# Design review: a minibinder against a flavodoxin family protein

The target was a flavodoxin family protein from a Pseudomonadota bacterium.

Target sequence: MKSLVIFSSQTNNTRKLAEAVAMELDAEMVPVDQAEDLAGYDRIALGFWFKGGGPDPATQEFLPKLAGKTVFFFATHGASANSSHAKNGLDKAGELAVGAVIAGSFSCPGEVSAKVQATVAEKNPKAPWLPDAPAAAGHPDANDIALLRQAIRTAFPRSHP

Starting binder sequence: SSFVDSPEGERLYDFLMYLVTNYFMPEDIEDMINLYEKGRYKELVRYLLEYGDFSEEDKKELEGYSLSDIKLILRKIMADLSGTEFNENQ

The predicted pose of the binder on its target:
Amino acid sequence: MKSLVIFSSQTNNTRKLAEAVAMELDAEMVPVDQAEDLAGYDRIALGFWFKGGGPDPATQEFLPKLAGKTVFFFATHGASANSSHAKNGLDKAGELAVGAVIAGSFSCPGEVSAKVQATVAEKNPKAPWLPDAPAAAGHPDANDIALLRQAIRTAFPRSHP
Amino acid sequence: SSFVDSPEGERLYDFLMYLVTNYFMPEDIEDMINLYEKGRYKELVRYLLEYGDFSEEDKKELEGYSLSDIKLILRKIMADLSGTEFNENQ
Repeated sequence: MKSLVIFSSQTNNTRKLAEAVAMELDAEMVPVDQAEDLAGYDRIALGFWFKGGGPDPATQEFLPKLAGKTVFFFATHGASANSSHAKNGLDKAGELAVGAVIAGSFSCPGEVSAKVQATVAEKNPKAPWLPDAPAAAGHPDANDIALLRQAIRTAFPRSHP
Repeated sequence: SSFVDSPEGERLYDFLMYLVTNYFMPEDIEDMINLYEKGRYKELVRYLLEYGDFSEEDKKELEGYSLSDIKLILRKIMADLSGTEFNENQ
């Protein structure tokens, strides 16, 4: 079975997860806006970030192209990894990937830069994500990466050595 | 004269800072900063306007400003968020 890693966003957080997934799968990586022809790939690992209650807009537009594929979702967010927002976002991605088989998913927080946090605290201290940003500090970390690798190995097992 | 320092410029700053921080997640903000740092200002404005998913009230208020003023103030916001010096002439 041949795998492809597709990712949305150029941020360090989502890219960090995508690199770990690509290494685990020994797969090519492609930005979502360059993923035009999926023929020849059986398994797609799709990385994205959350916007509101669902995947980012580029990912939403792409998800219907996954029909007939076996898919693993991985995502970063600025809120706690265990929040209902993370689960809802992954569920929404599954709903938009009509005709895909969802083999697994993973999410974790993504760190917000200290300068962004400090400036927002000064300029708009009521920003909705600001209270949760300290809990994201240091994420994705080595433990997040280890858990991600376990999740993708379970979802996309190697055929044979 | 400097629009950025004018009372209208300050009102637009507060409004756009509210839009950026309330309608966008931190990952969006980092992407917008990256566009700003690369001098891709038309794409930065497009990002705000197309990905914001603003309420009808906020959309209507935003329509009251020129794209030129929005671009200028959004660049100032990105400079503040990234900790870089703002150059109005870029």

All structures and binding outcomes described here were predicted by computation, and none was measured experimentally.

## 1. Met17 and Glu27

Mutating binder methionine 17 to leucine and glutamate 27 to aspartate decreased predicted affinity. In helix 1, Leu17 still lay against target Lys123 and also reached Asn124, which lost its hydrogen bond to binder Asn22. In helix 2, the shorter Asp27 exchanged packing against target Trp49 and His77 for a hydrogen bond to Thr76.

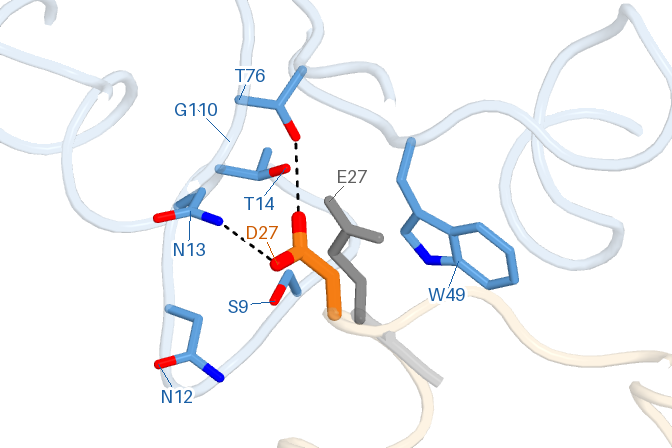
Glutamate 27 (gray) to aspartate (orange), with target residues including Trp49 and Thr76 in blue. These views use one predicted model apiece and draw its polar contacts as dashes; a bond that most other predictions lack is treated as absent in the text.

## 2. Phe24 and Leu81

Phenylalanine 24 to leucine with leucine 81 to lysine was computed to be unfavorable. Binder residue 24, in the loop after helix 1, lost its backbone hydrogen bond to target Trp129, as did binder Thr21. Lys81 in helix 5 still met target Thr119, so the disturbed loop seemed the likelier cause.

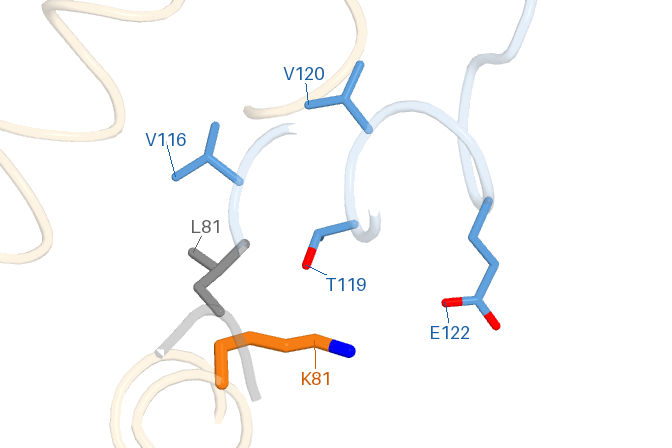
Leucine 81 to lysine, near target Val116, Thr119 and Glu122.

## 3. Thr21 and Phe24

The calculation strongly disfavored threonine 21 to histidine with phenylalanine 24 to tryptophan. Thr21 in helix 1 had rested against target Val120 and hydrogen-bonded to Asn124, and both original residues had made backbone hydrogen bonds to target Trp129. The variant could not be placed reliably, perhaps because the larger rings crowded this region.

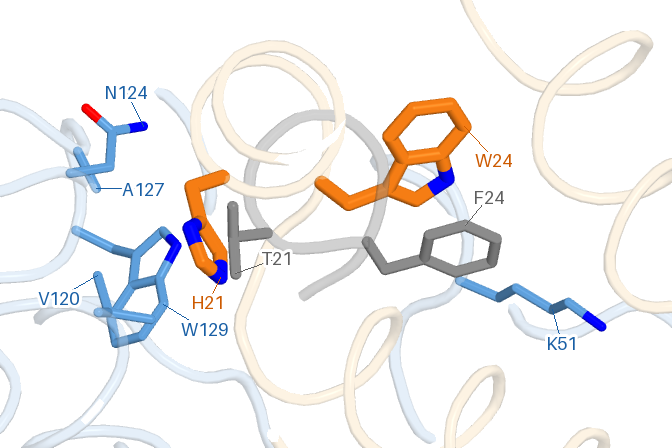
Threonine 21 to histidine and phenylalanine 24 to tryptophan, with target Val120, Asn124 and Trp129.

## 4. Glu30 and Leu81

Predicted affinity fell sharply on changing glutamate 30 to glutamine and leucine 81 to tyrosine. Glu30 in helix 2 had hydrogen-bonded to target Ser113, while Leu81 had touched target Thr119. Without a dependable structure, the lost charge and the added bulk both remained possible causes.

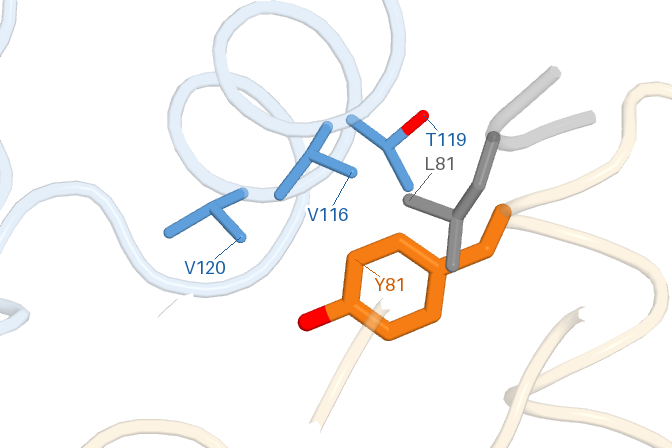
Leucine 81 to tyrosine, beside target Val116, Thr119 and Val120.

## 5. Asn22 and Asp31

Asparagine 22 to serine with aspartate 31 to leucine increased predicted affinity. Ser22 in helix 1 kept the hydrogen bond to target Asn124 but no longer reached Pro128. In helix 2, Leu31 replaced a hydrogen bond to target Ser9 with packing against Gln10 and Trp49. A nonpolar side chain plausibly suited that tryptophan better than a carboxylate, although neither mutation was tested alone. Both were carried forward in the best design so far.

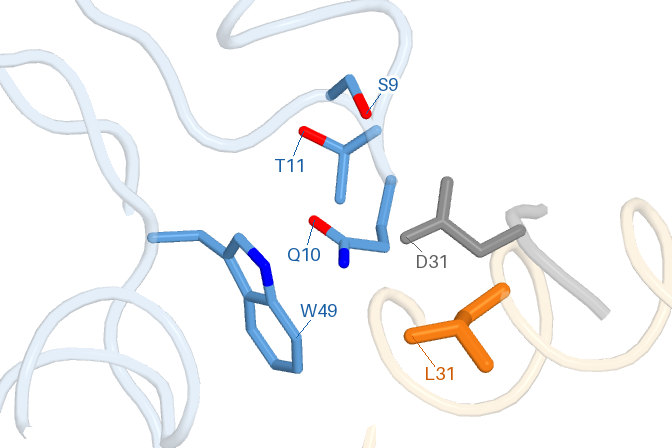
Aspartate 31 to leucine, with target Ser9, Gln10 and Trp49.

## 6. Met17 and Phe24

The variant with methionine 17 to glutamate and phenylalanine 24 to tryptophan was expected to be a much weaker binder than the best design so far. No trustworthy complex emerged, even though glutamate could in principle pair with target Lys123, against which Met17 had lain. As in variant 3, tryptophan may have upset the loop's backbone bond to target Trp129.

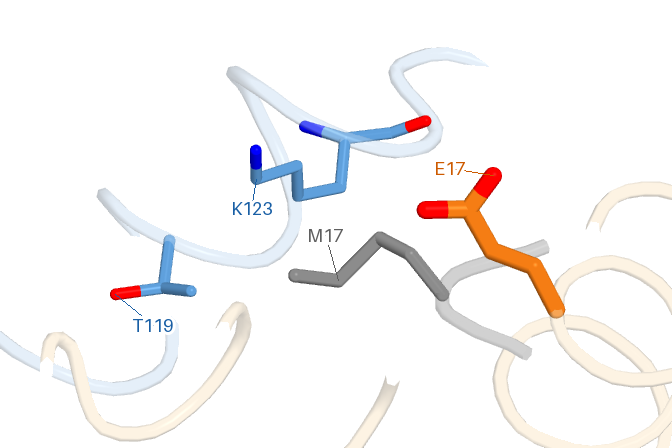
Methionine 17 to glutamate, near target Thr119 and Lys123.

## 7. Leu12 and Thr21

Leucine 12 to alanine with threonine 21 to serine left predicted affinity essentially unchanged, and the pair was not kept. Position 12 in helix 1 made no lasting target contact with either side chain. Ser21 preserved the interactions with target Val120, Asn124 and Trp129, suggesting that threonine's methyl group was dispensable.

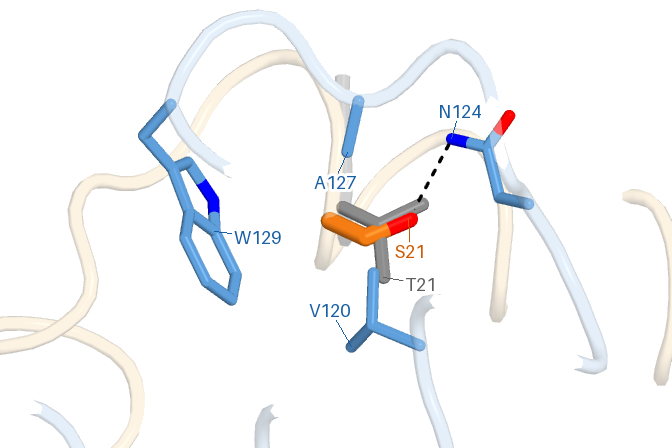
Threonine 21 to serine, among target Val120, Asn124 and Trp129.

## 8. Tyr18 and Thr21

Changing tyrosine 18 to tryptophan and threonine 21 to histidine was computed to be highly unfavorable. Tyr18 in helix 1 had only grazed target Asn124, whereas Thr21 had hydrogen-bonded to it. The binding mode became uncertain, as in variant 3, consistent with too little room for a ring at position 21.

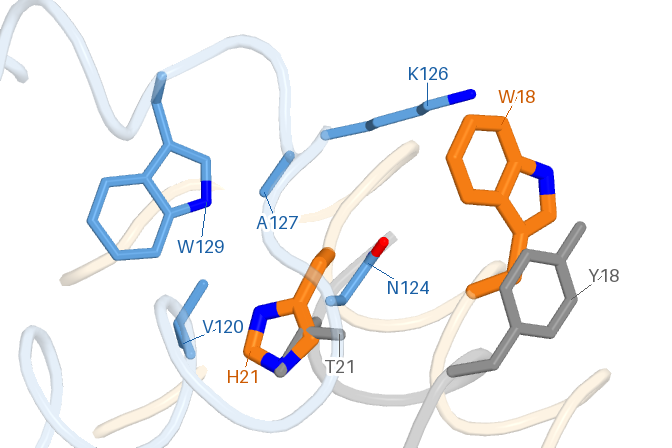
Threonine 21 to histidine and tyrosine 18 to tryptophan, with target Asn124, Lys126 and Trp129.

## 9. Glu27 and Tyr47

The calculation disfavored glutamate 27 to aspartate with tyrosine 47 to aspartate. Asp27 stayed against target Trp49, adding contact with Thr11 and a hydrogen bond to Thr76. In helix 3, Asp47 lost the tyrosine's faint contact with target Trp49 and Lys51. These changes did not clearly explain the decline.

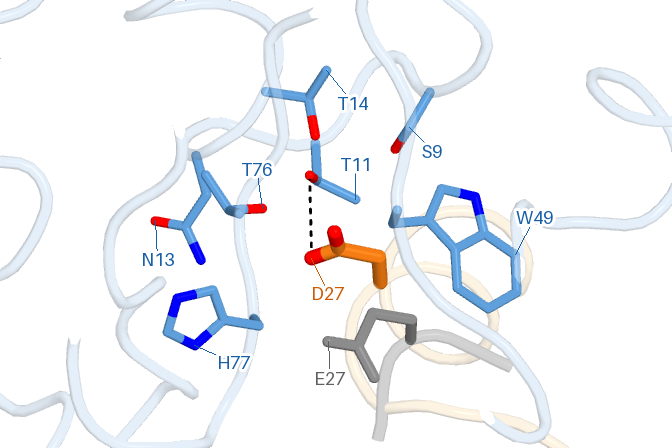
Glutamate 27 to aspartate, beside target Thr11, Trp49 and Thr76.

## 10. Glu27 and Asp28

Glutamate 27 to phenylalanine with aspartate 28 to tyrosine greatly decreased predicted affinity. Both helix 2 acids had leaned on target Trp49, and Asp28 had formed a salt bridge with target Lys51. The variant's placement was unreliable, but losing that charge pair while adding two bulky rings was a plausible cause.

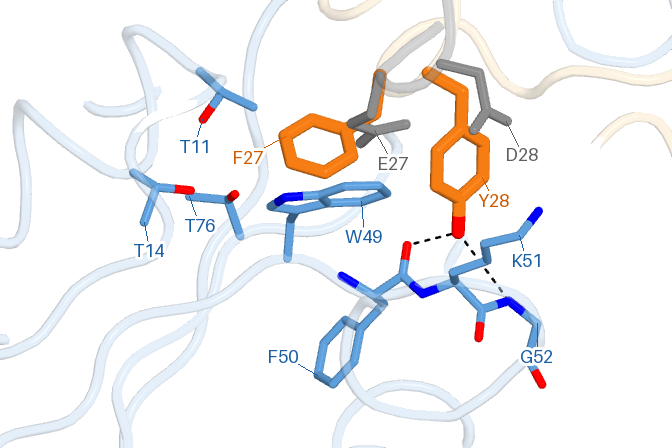
Glutamate 27 to phenylalanine and aspartate 28 to tyrosine, with target Trp49, Phe50 and Lys51.

## 11. Tyr51 and Leu81

A weaker binder was expected from tyrosine 51 to arginine with leucine 81 to isoleucine. In helix 3, Arg51 kept contact with target Pro57 but traded packing against Lys51 for a backbone hydrogen bond. Ile81 reached target Val116 as well as Thr119, while binder Tyr13 and Asp80 lost contacts. A positive charge may have suited the target lysine less well than an aromatic ring.

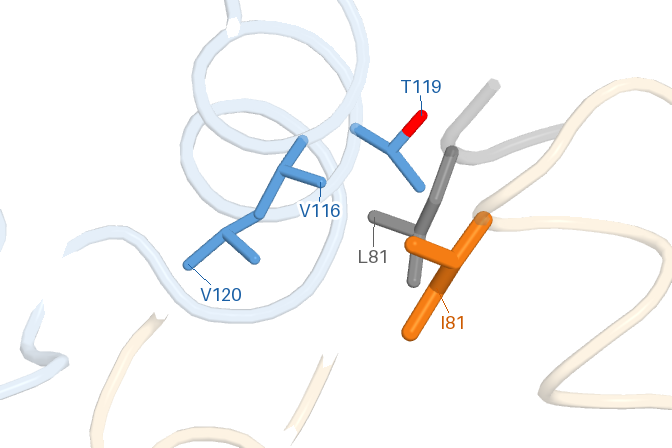
Leucine 81 to isoleucine, near target Val116, Thr119 and Val120.

## 12. Tyr13 and Ser82

Tyrosine 13 to histidine with serine 82 to threonine was computed to be about neutral and was not adopted. His13 in helix 1 lost the tyrosine's packing against target Lys123, which suggested that this contact contributed little. Position 82 in helix 5 only brushed target Lys115, before and after.

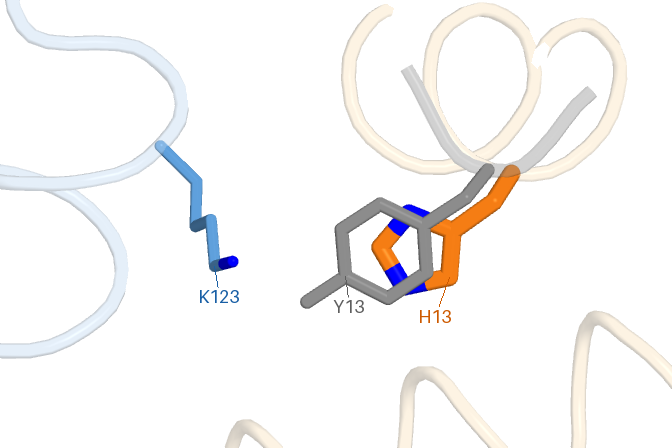
Tyrosine 13 to histidine, with target Lys123.

## 13. Thr21 and Met32

The calculation favored threonine 21 to serine with methionine 32 to phenylalanine, and both entered the best design so far. Ser21 again held its contacts with target Val120, Asn124 and Trp129. Phe32 in helix 2 had no persistent target contact, but binder Ile29 and Leu81 now met target Val116. Since Ser21 had also appeared in a neutral variant, Phe32 may have helped by adjusting the binder's internal packing, though it was never isolated.

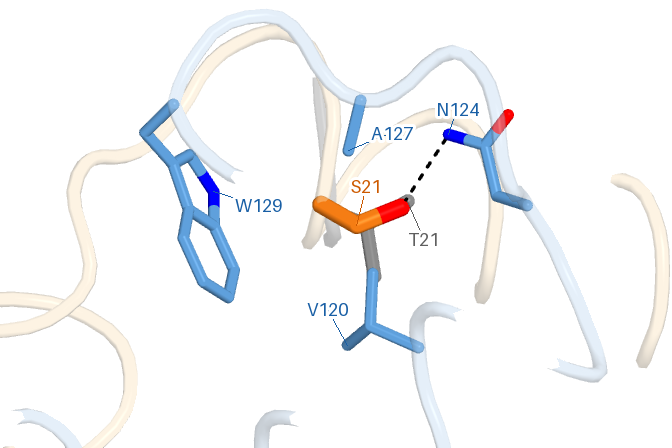
Threonine 21 to serine, beside target Val120, Asn124 and Trp129.

## 14. Ile33 and Tyr51

Predicted affinity dropped steeply with isoleucine 33 to phenylalanine and tyrosine 51 to leucine. Phe33 in helix 2 made fuller contact with target Val116, but binder Ile29 lost its own. Leu51 remained against target Lys51 without reaching Pro57, and binder Asp28 lost its salt bridge. The new contacts apparently failed to offset these losses.

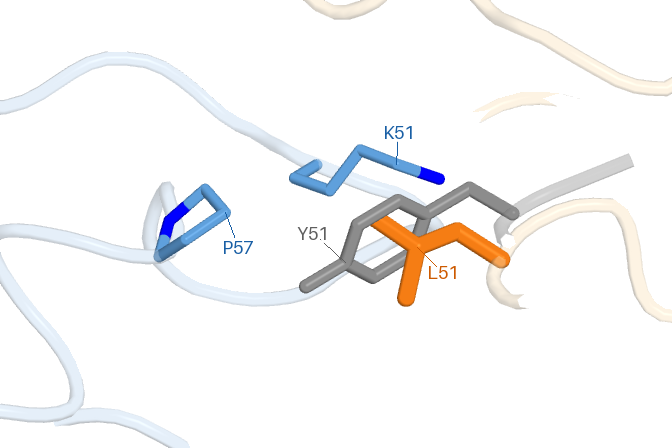
Tyrosine 51 to leucine, with target Lys51 and Pro57.

## 15. Ser21 and Tyr47

Serine 21 to phenylalanine with tyrosine 47 to tryptophan was strongly disfavored by the calculation. No credible binding arrangement was found. Tyr47 had only skimmed target Trp49 and Lys51, so suspicion fell mainly on Phe21, another large ring at that position, with no hydroxyl to offer target Asn124.

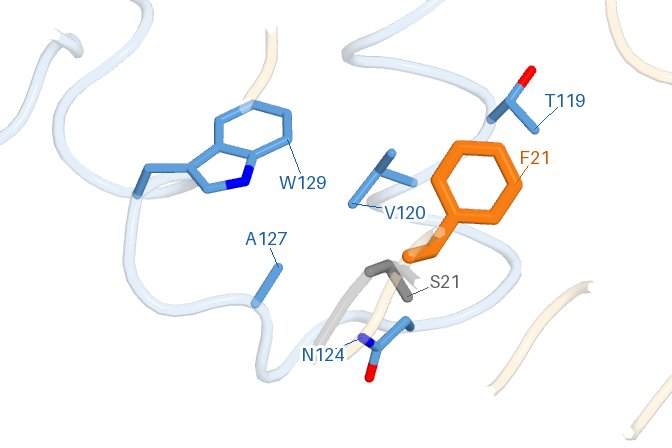
Serine 21 to phenylalanine, among target Val120, Asn124 and Trp129.

## 16. Glu27 and Tyr47

Mutating glutamate 27 to tryptophan and tyrosine 47 to aspartate was expected to give a far weaker binder. Trp27 spread over target Trp49, Phe50, His77 and Gly78, and hydrogen-bonded to the backbone of Phe50 instead of Gly78. Meanwhile, Asp47 disengaged, binder Glu30 lost target Thr11 and Asn12, and binder Tyr51 lost target Pro57. The large ring may have gained its contacts at the expense of others, though Asp47 could also have been responsible.

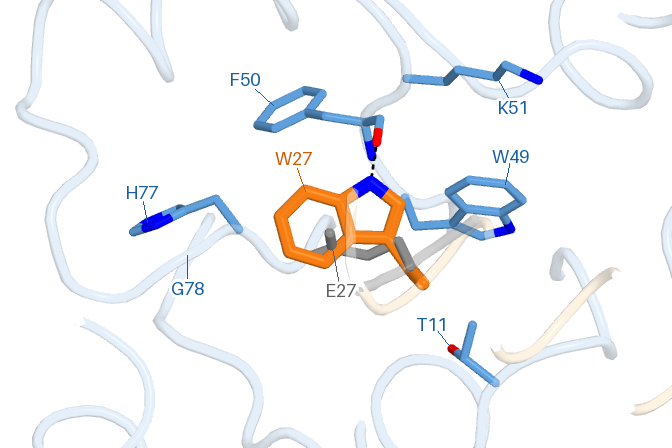
Glutamate 27 to tryptophan, with target Trp49, Phe50, His77 and Gly78.

## 17. Leu12 and Met25

Leucine 12 to alanine with methionine 25 to glycine was computed to be favorable, and both mutations were kept. Ala12 made no stable target contact, and loop residue 25 still only brushed target Trp129. Elsewhere, binder Glu30 and Asn34 engaged target Gln10 and binder Asp28 added packing against target Lys51, while some other contacts lapsed. Glycine's backbone freedom may have let helix 2 settle differently, but the mutated residues' own contacts did not explain the gain.

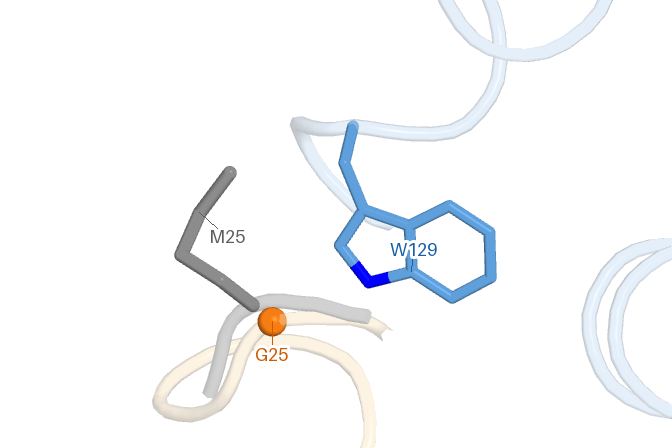
Methionine 25 to glycine, near target Trp129.

## 18. Asp28 and Asp80

Aspartate 28 to valine with aspartate 80 to glutamine caused a large decrease in predicted affinity. Val28 still touched target Trp49 but lost both the packing and the salt bridge with Lys51, and binder Glu30 and Leu31 lost contact with target Gln10. Gln80 in helix 5 made firmer contact with target Thr119, leaving the missing charge pair as the likelier explanation.

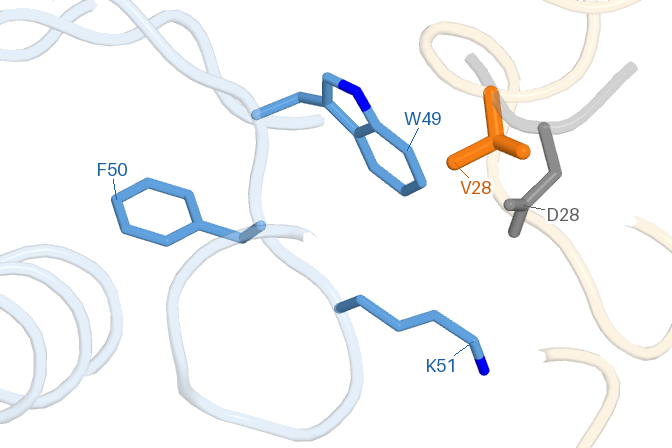
Aspartate 28 to valine, beside target Trp49, Phe50 and Lys51.

## The resulting design

Variant 17 was the best overall and was expected to be a much stronger binder than the starting design. It combined leucine 12 to alanine, threonine 21 to serine, asparagine 22 to serine, methionine 25 to glycine, aspartate 31 to leucine and methionine 32 to phenylalanine. Its interface was predicted with confidence.

Final binder sequence: SSFVDSPEGERAYDFLMYLVSSYFGPEDIELFINLYEKGRYKELVRYLLEYGDFSEEDKKELEGYSLSDIKLILRKIMADLSGTEFNENQ

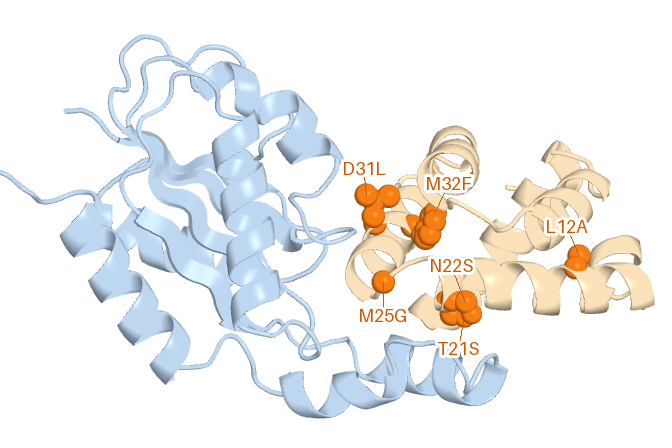
The final complex, with the target pale blue, the binder pale orange and side chains that differ from the start as orange spheres.

## What this target wants from a binder

Near target Val120, Asn124 and Trp129, the predictions favored a small hydroxyl side chain at binder position 21, with Ser22 also hydrogen-bonding to target Asn124. Binder Phe24 supplied a backbone hydrogen bond to target Trp129, and the nonpolar binder residues Pro26 and Ile29 packed around that tryptophan. Binder Met17 and Leu81 covered target Lys123 and Thr119, respectively.

Around target Trp49 and Lys51, the favored binder residues were Glu27, Asp28 for its salt bridge, a nonpolar Leu31, and an aromatic Tyr51 extending to target Pro57. Binder Glu30, Leu31 and Asn34 met target Gln10. Binder Gly25 and Phe32 accompanied predicted gains with little direct contact, so the loop and the binder's internal packing also deserve attention.

The predictions argued against rings at binder positions 21 and 27, shortening Glu27, removing the charge of Asp28, and replacing Met17, Phe24, Tyr51 or Leu81 with the residues tried. Every variant carried two mutations, so these preferences remain inferences, best supported where the pattern recurred, as at positions 21, 24, 27 and 28.